# Reshaping a minibinder against an archaeal PepSY domain-containing protein

The target, a PepSY domain-containing protein from Archaea: MFPSGNTSISLESKNKSLKKKSAQQKQMDVHESIARITSSVLFKEWFEKNKNCFLAHLFVMLDEANKDTIQAGFYNPETEKMTTFMLTGSRVQKIEEQEVLKKEGRIQKLEPSKIKLTIDEALKKAKKAFDKYKETPIKTFFIIQNAEEHTMYNITYMTQTLKTVNIKIDAETGEIFKQSSQKLIDFPKQ

The starting binder, 64 residues long: MTDEEMWDLYTRLLFLLPYLKKEQPEALPGYSPKMNWKEKLKIIIEAAIEMLRTDIRNGKGSNQ

Co-folded model of the target and the binder:
């Protein structure tokens, strides 16, 4: 019998089954998200006409309004445009092609098998490093991408003092391989 | 800032651009697809500062 949470006693085998279902609803999983996008009717119909496209990045805006949506960008190397699929809960939507998300130079394929860190693990490591800056975050977002010779979590904090803090974590090893801070207010001189 | 540092910031802020307005990125004041990337970066930074200032005002009110 599955108690409705009134008991705090560990009926661990049954609680683990319920906890997994609850954690899946609360916790965004990279591999499950990719699979839900690529198995959707919307994606399959699009891909039949766009077979040369490949997964280039994943993106999450972590503010309250957007934290449950993950975006997957599929790059067309022939047209040099990006098609974005959004997953919110179980719903998949397609955004029309945009050049704004195109990166100059070579866009590299993102290999899901190289993403060993979970989002929670990456954000935990990033927060630990971010805390050393003694800044208050207002907006946080991240990109998962293959760039700079890493499959990475590329995490950005926008701060109350109008700074950006960037922390780049290798998605295979969990190591922070680059971090930086920049003042936005001083940037545009001309 | 070096060109490399500016490019790195620009490429990260391109992901933020749709959230600065709920419409198309080209709706930002003064933004043109024909601009070089440094000019685009300047426009995007100004929009990001405005978003942050708005959030600061709203965030302080919601914590009270």
């Amino acid at each position: 019998m599955f108690p409705s949470g009134n008991t705090s006693i560990s009926l661990e085998s049954k609680n683990k089954s319920l906890k997994k279902k609850s954690a899946q609803q609360k916790q965004m999983d990279v591999h499950e998200s990719i699979a839900r996008i690529t198995s959707s009717v919307l994606f399959k119909e699009w891909f039949e006409k766009n077979k040369n496209c490949f997964l280039a990045h994943l993106f999450v805006m972590l503010d309250e309004a957007n934290k449950d949506t993950i975006q997957a960008g599929f790059y067309n190397p022939e047209t040099e445009k990006m098609t974005t699929f959004m997953l919110t809960g179980s719903r998949v939507q397609k955004i029309e092609e945009q050049e704004v998300l195109k990166k100059e130079g070579r866009i590299q394929k993102l290999e899901p098998s190289k993403i060993k860190l979970t989002i929670d693990e990456a954000l935990k490591k990033a927060k630990k490093a971010f805390d050393k800056y003694k800044e208050t975050p207002i907006k946080t977002f991240f990109i998962i991408q293959n760039a700079e010779e890493h499959t990475m979590y590329n995490i950005t904090y926008m701060t109350q003092t109008l700074k950006t803090v960037n922390i780049k974590i290798d998605a295979e090893t969990g190591e922070i391989f680059k971090q930086s801070s920049q003042k936005l207010i001083d940037f545009p001189k001309q | 800032m070096t060109d490399e540092e500016m490019w790195d910031l620009y490429t990260r802020l391109l992901f933020l651009l749709p959230y600065l307005k709920k419409e198309q990125p080209e709706a930002l004041p003064g933004y043109s697809p024909k601009m070089n990337w440094k000019e685009k970066l300047k426009i995007i930074i100004e929009a990001a500062i405005e978003m942050l200032r708005t959030d600061i005002r709203n965030g302080k009110g919601s914590n009270q």

The site lies largely on the target's strands, where hydrophobic F59, M61, F141, I143 and M158 sit alongside polar H57, N154, T156 and N166. The binder's helix 1 covers this surface, while helix 2 reaches the target's I138, K139, L162 and the C-terminal stretch around L184.

All structures and binding effects described here are inferred by computation, not observed in experiments. Each mutant is built from the best binder so far, called the reference, and compared with it.

## The helices and their connecting loop

What does F15N/L41D do? In helix 1, F15 rests against the target's H57, F59 and I143; in helix 2, L41 touches the target's F187. Predicted affinity falls sharply. The binder shifts, with N15 hydrogen-bonding to H57 and keeping F59 but losing I143, and D41 moving to the target's L162. Polar groups probably replace these hydrophobic contacts poorly, though the two effects cannot be separated.

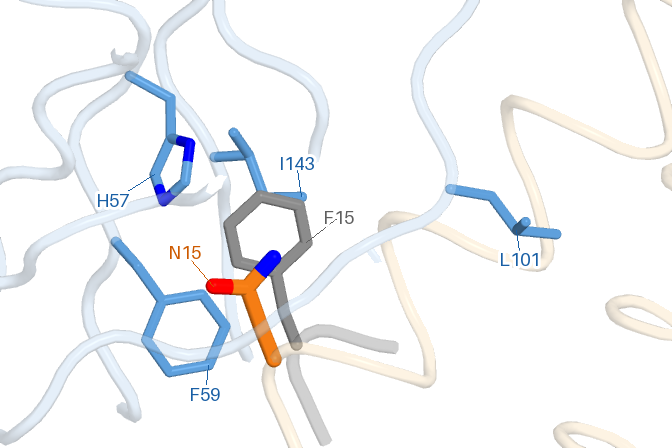
F15N beside the target's H57, F59, L101 and I143, with the old side chain gray, the new one orange and target residues blue. The close-ups each come from a single predicted structure, whose polar contacts are dashed; the description keeps to bonds found in a majority of the models.

How does L16P/I49V/R53K compare? L16, in helix 1, meets the target's M61, F141 and M158. In helix 2, I49 lies against the target's L184 and I185, and R53 grazes L162 and I185. The mutant ranks about level with the reference, which stays. P16 contacts F59 and F141, V49 keeps both partners, and K53 rests on L162. Proline usually strains a helix, but the hydrophobic contact retained here may be enough.

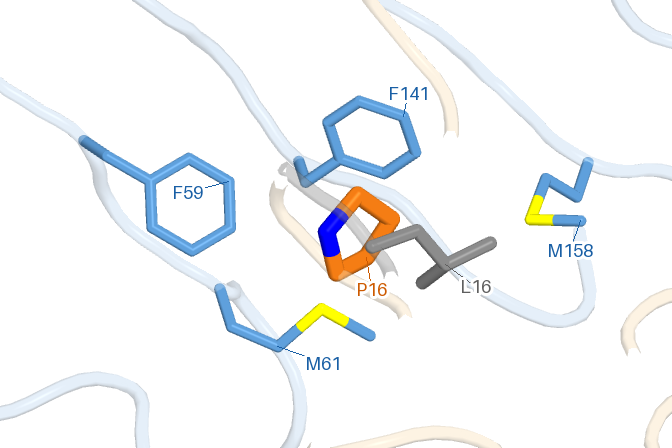
L16P with the target's F59, M61, F141 and M158.

What about M1Y/F15L/L52F? The N-terminal M1 touches the target's Q182 and F187, F15 covers H57, F59 and I143, and helix 2's L52 fits against the target's I138, M158 and L162. The modelled interface deteriorates badly. Y1 and L15 keep the old partners, and Y1 adds a hydrogen bond to the target's K183 backbone. F52 trades I138 for L184, and the binder's L13 leaves M158. Shape may matter as much as hydrophobicity, but no single substitution can be blamed.

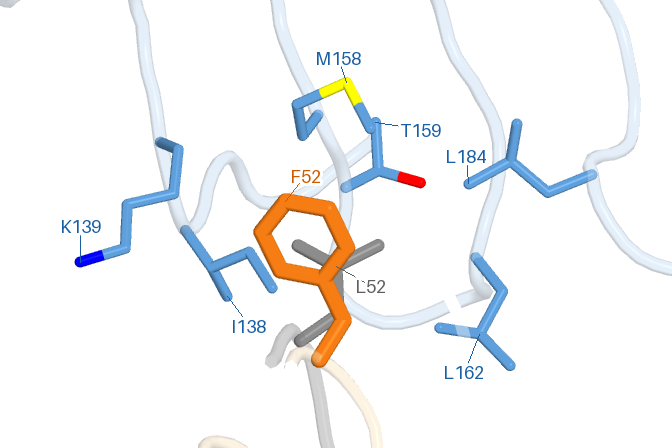
L52F among the target's I138, K139, M158, T159, L162 and L184.

Does P25L matter, given that this loop proline has no steady contact with the target? Predicted affinity rises, and the mutant becomes the reference. L25 makes no steady contact either. Elsewhere, the binder's L14 gains the target's L101, while L16 leaves M61 and both M6 and L41 leave F187. These contacts do not readily explain the gain.

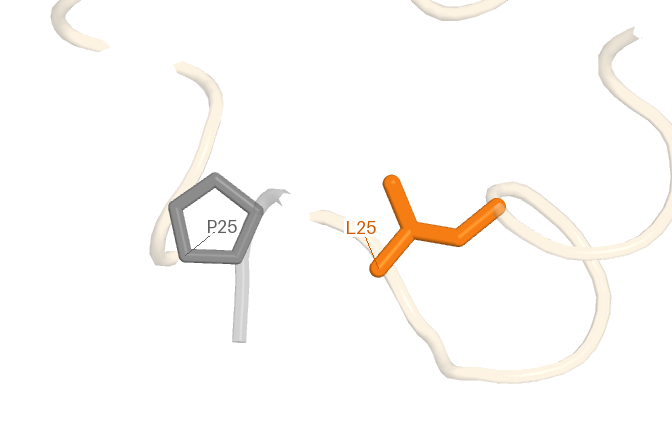
P25L, with the old binder overlaid on the new pose and no target residue near enough to draw.

## Helix 1 and the target's strands

What follows from R12K/L16K? R12, in helix 1, lies against the target's F141, N154 and N166 and hydrogen-bonds to T156, while L16 touches F141 and M158. The mutant ranks far lower and cannot be placed reliably on the target. A charge at position 16 plausibly suits its hydrophobic partners poorly, although R12K may also contribute.

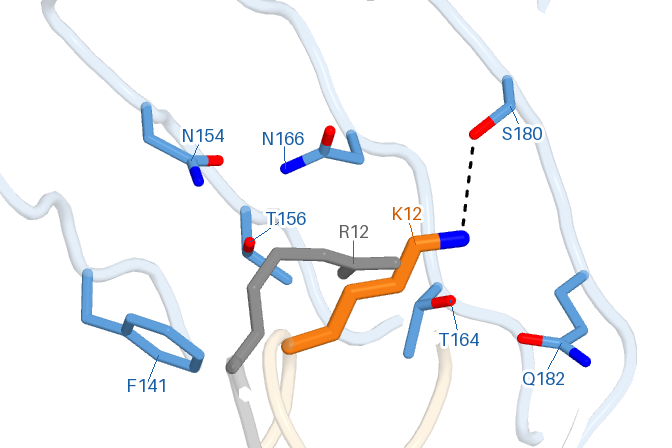
R12K with the target's F141, N154, T156, T164, N166, S180 and Q182.

And L14R, which replaces a helix 1 contact with the target's L101? Predicted affinity is essentially unchanged, and the reference stands. R14 finds no steady partner, so the L101 contact appears dispensable.

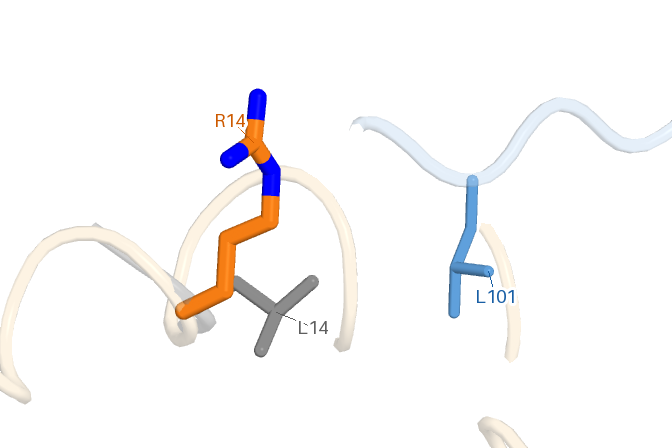
L14R near the target's L101.

What does R12K do alone, where arginine touches the target's F141, N154, T156 and N166? The modelled interface deteriorates. K12 keeps F141 and N166 but loses N154 and the hydrogen bond to T156. Since the positive charge is preserved, hydrogen-bonding geometry is the likelier issue.

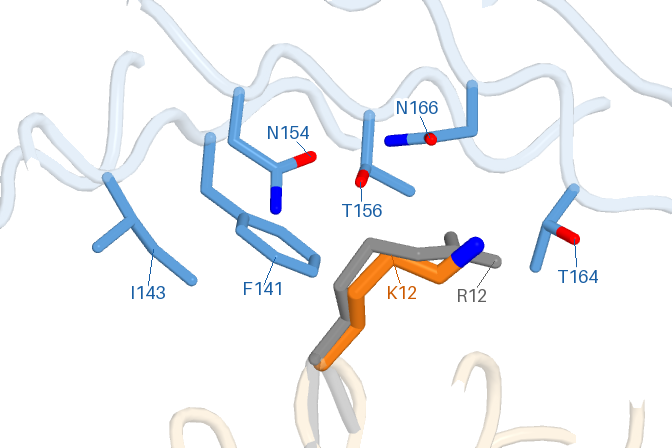
R12K with the target's F141, I143, N154, T156, T164 and N166.

## Helix 2 and neighbouring contacts

How does K40Q/I45R fare? Both sit in helix 2, where K40 forms a salt bridge with the target's E99 and I45 rests on the target's L184 and F187. This mutant ranks higher, and both substitutions enter the reference. Q40 only brushes the target's L101. R45 keeps isoleucine's partners and adds a hydrogen bond to the L184 backbone. Arginine's long stem and polar tip may serve both roles, though neither substitution is tested alone.

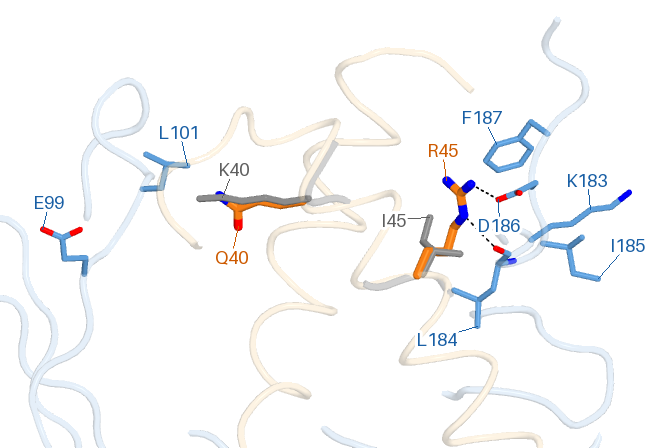
I45R and K40Q with the target's E99, L101 and K183 through F187.

What is the effect of Y10Q/L52K? Y10, in helix 1, grazes the target's L101, and L52 sits against I138, M158 and L162. Predicted affinity drops steeply. The pose shifts: Q10 settles on L101, K52 keeps only L162, and the binder's E5 and R12 lose their hydrogen bonds to the target's Q182. A charge in leucine's hydrophobic niche is a plausible cause, though Y10Q could share responsibility.

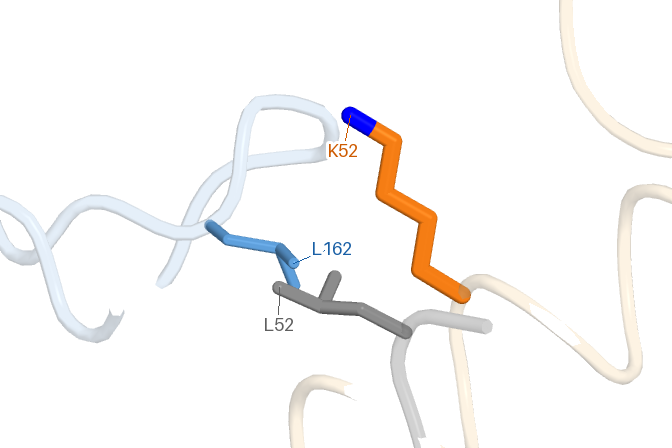
L52K and the target's L162, with the old binder overlaid on the new pose.

What happens with L14A/Y19K/R45I? L14 now has no steady partner. Y19, in helix 1, touches the target's F59, M61 and N66 and hydrogen-bonds to Q71, while R45 holds L184 and F187. The mutant ranks much lower, with no dependable pose. Disturbing both helices together may be too much, but there are no reliable contacts to show why.

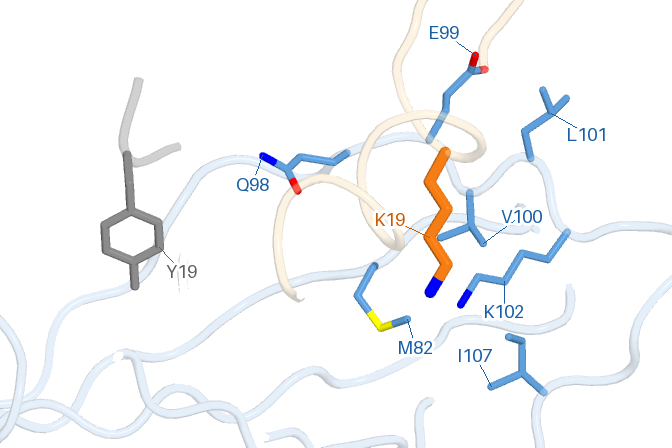
Y19K overlaid on the earlier design's pose, with the target's M82, Q98 through K102, and I107.

Does R53P make a difference, when this helix 2 arginine only skims the target's L162? Predicted affinity falls. P53 touches the target's I138, while the binder's L52 loses L162 and D55 loses I138. Lysine was tolerated here in an earlier combination, so proline probably distorts the helix and displaces its neighbours.

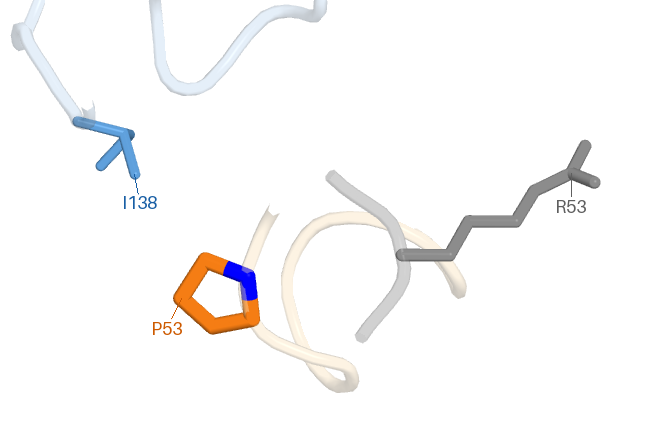
R53P and the target's I138, with the old binder overlaid on the new pose.

## The polar and aromatic faces of the site

Where does F15D/M35A lead? F15 covers the target's H57, F59 and I143, and M35, in a loop, brushes the target's L101. The modelled interface deteriorates severely. D15 retains only I143, A35 has no steady partner, and the binder's R12 loses F141 and T156. Given how little M35 touched, replacing the aromatic ring with a small acid is the likelier cause.

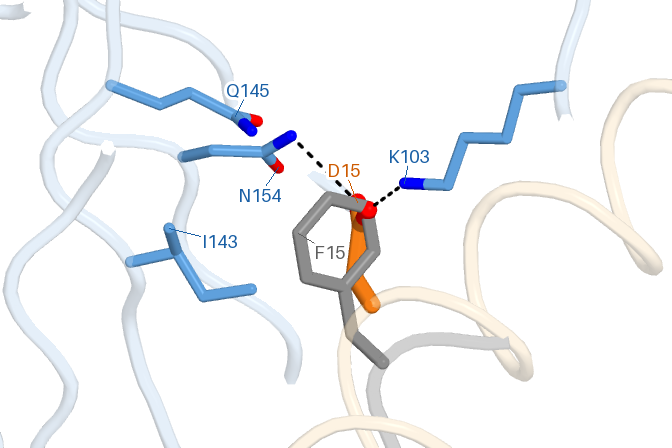
F15D with the target's K103, I143, Q145 and N154, the old binder overlaid on the new pose.

How about W7R/D8E/R12K, all in helix 1? W7 lies on the target's K102, and D8 pairs with the target's K168 while close to the like-charged E148. R12 touches F141, N154 and N166 and hydrogen-bonds to T156 and Q182. Predicted affinity falls a long way. R7 only grazes the target's E104, E8 behaves like D8, and K12 keeps just F141. The loss exceeds that of R12K alone in an earlier reference, so the other substitutions may add to it.

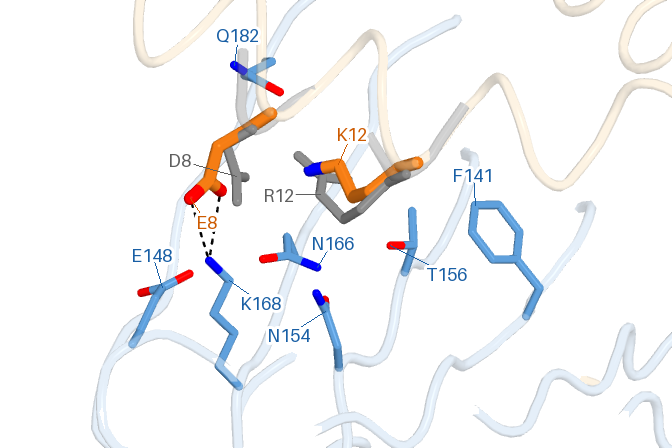
R12K and D8E with the target's F141, E148, N154, T156, N166, K168 and Q182.

## Around the rim of the site

What does I49V do by itself, where isoleucine meets the target's L184 and I185? The ranking hardly moves, and the reference is kept. V49 reaches both residues, suggesting that the extra methyl group adds little.

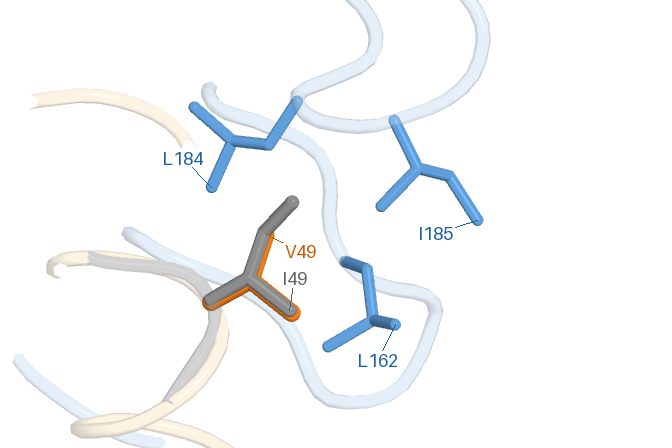
I49V with the target's L162, L184 and I185.

What comes of E5Q/Q40N? E5, in helix 1, hydrogen-bonds through its backbone to the target's Q182, and Q40 brushes the target's L101. The mutant ranks lower. Q5 and N40 preserve those contacts, but the binder's M1 and R45 both leave the target's F187. The local contacts offer no clear explanation.

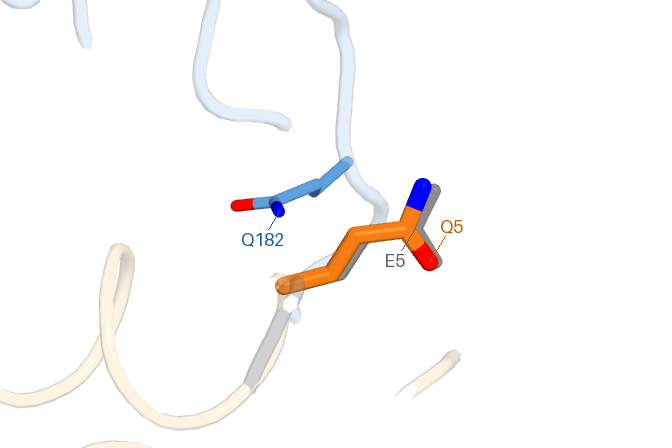
E5Q beside the target's Q182.

How does Y19E/L25P/P29K turn out? Y19 contacts the target's F59, M61, N66 and Q71, while loop residues L25 and P29 have no steady partners. The modelled interface improves, making this the reference. E19 keeps only M61 and approaches the target's like-charged D63, P25 and K29 stay clear of the target, and the binder's L16 regains M61. The contacts leave the gain largely unexplained. An effect on loop shape is possible, but no substitution can be singled out.

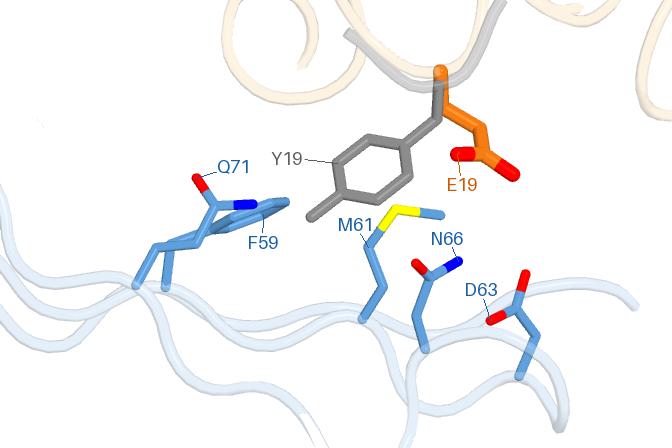
Y19E with the target's F59, M61, D63, N66 and Q71.

## Position 12 and the target's polar strand residues

What does R12Q change, where arginine touches the target's F141, N154 and N166 and hydrogen-bonds to T156 and Q182? Predicted affinity holds about steady, and the reference keeps R12. Q12 gives up N154 and Q182 but retains F141, N166 and the T156 hydrogen bond. Lysine lost that bond, which suggests it matters more than positive charge.

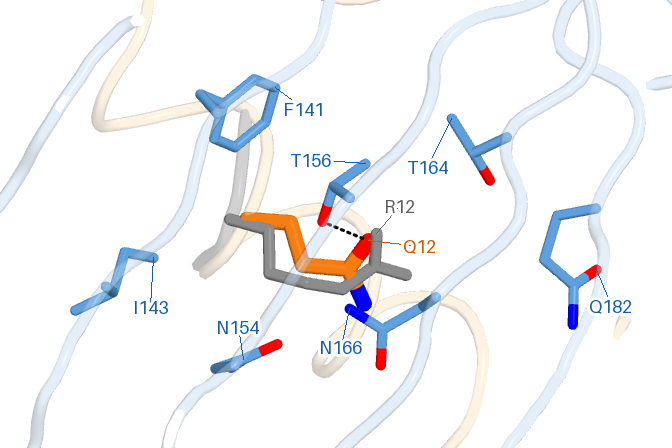
R12Q with the target's F141, I143, N154, T156, T164, N166 and Q182.

## What this target wants from a binder

The best design carries Y19E/P29K/K40Q/I45R, with position 25 back to proline. It ranks far higher than the starting binder, and its interface is predicted with confidence.

Its sequence: MTDEEMWDLYTRLLFLLPELKKEQPEALKGYSPKMNWKEQLKIIREAAIEMLRTDIRNGKGSNQ

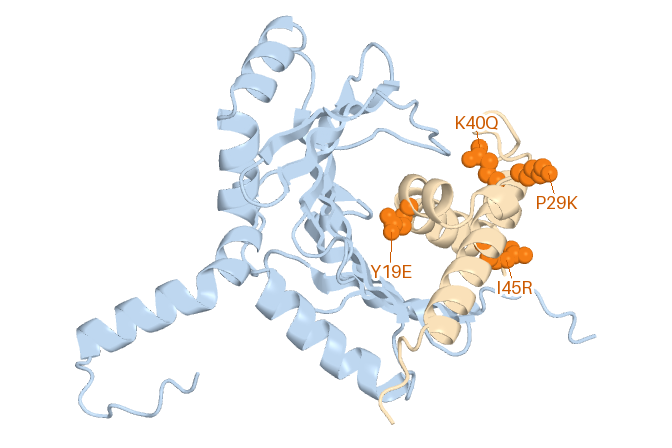
The final complex, with the target pale blue, the binder pale orange and side chains that differ from the start as orange spheres.

In helix 1, the predictions favor phenylalanine at position 15, against the target's H57, F59 and I143, and a nonpolar residue at 16, over F141. Position 12 does best with arginine or glutamine, both able to hydrogen-bond to the target's T156.

In helix 2, they favor leucine at 52, against the target's I138, M158 and L162, and isoleucine or valine at 49, against L184 and I185. Arginine at 45, reaching the target's L184 backbone, is favored together with Q40. The binder's D8 and D55 keep salt bridges to the target's K168 and K139, though their value is not isolated.

The clearest things to avoid are lysine at 12 and proline at 53, each of which lowers predicted affinity alone. Replacing F15 or L52, or putting lysine at 16 or 19, also looks risky, but that evidence comes only from combined substitutions.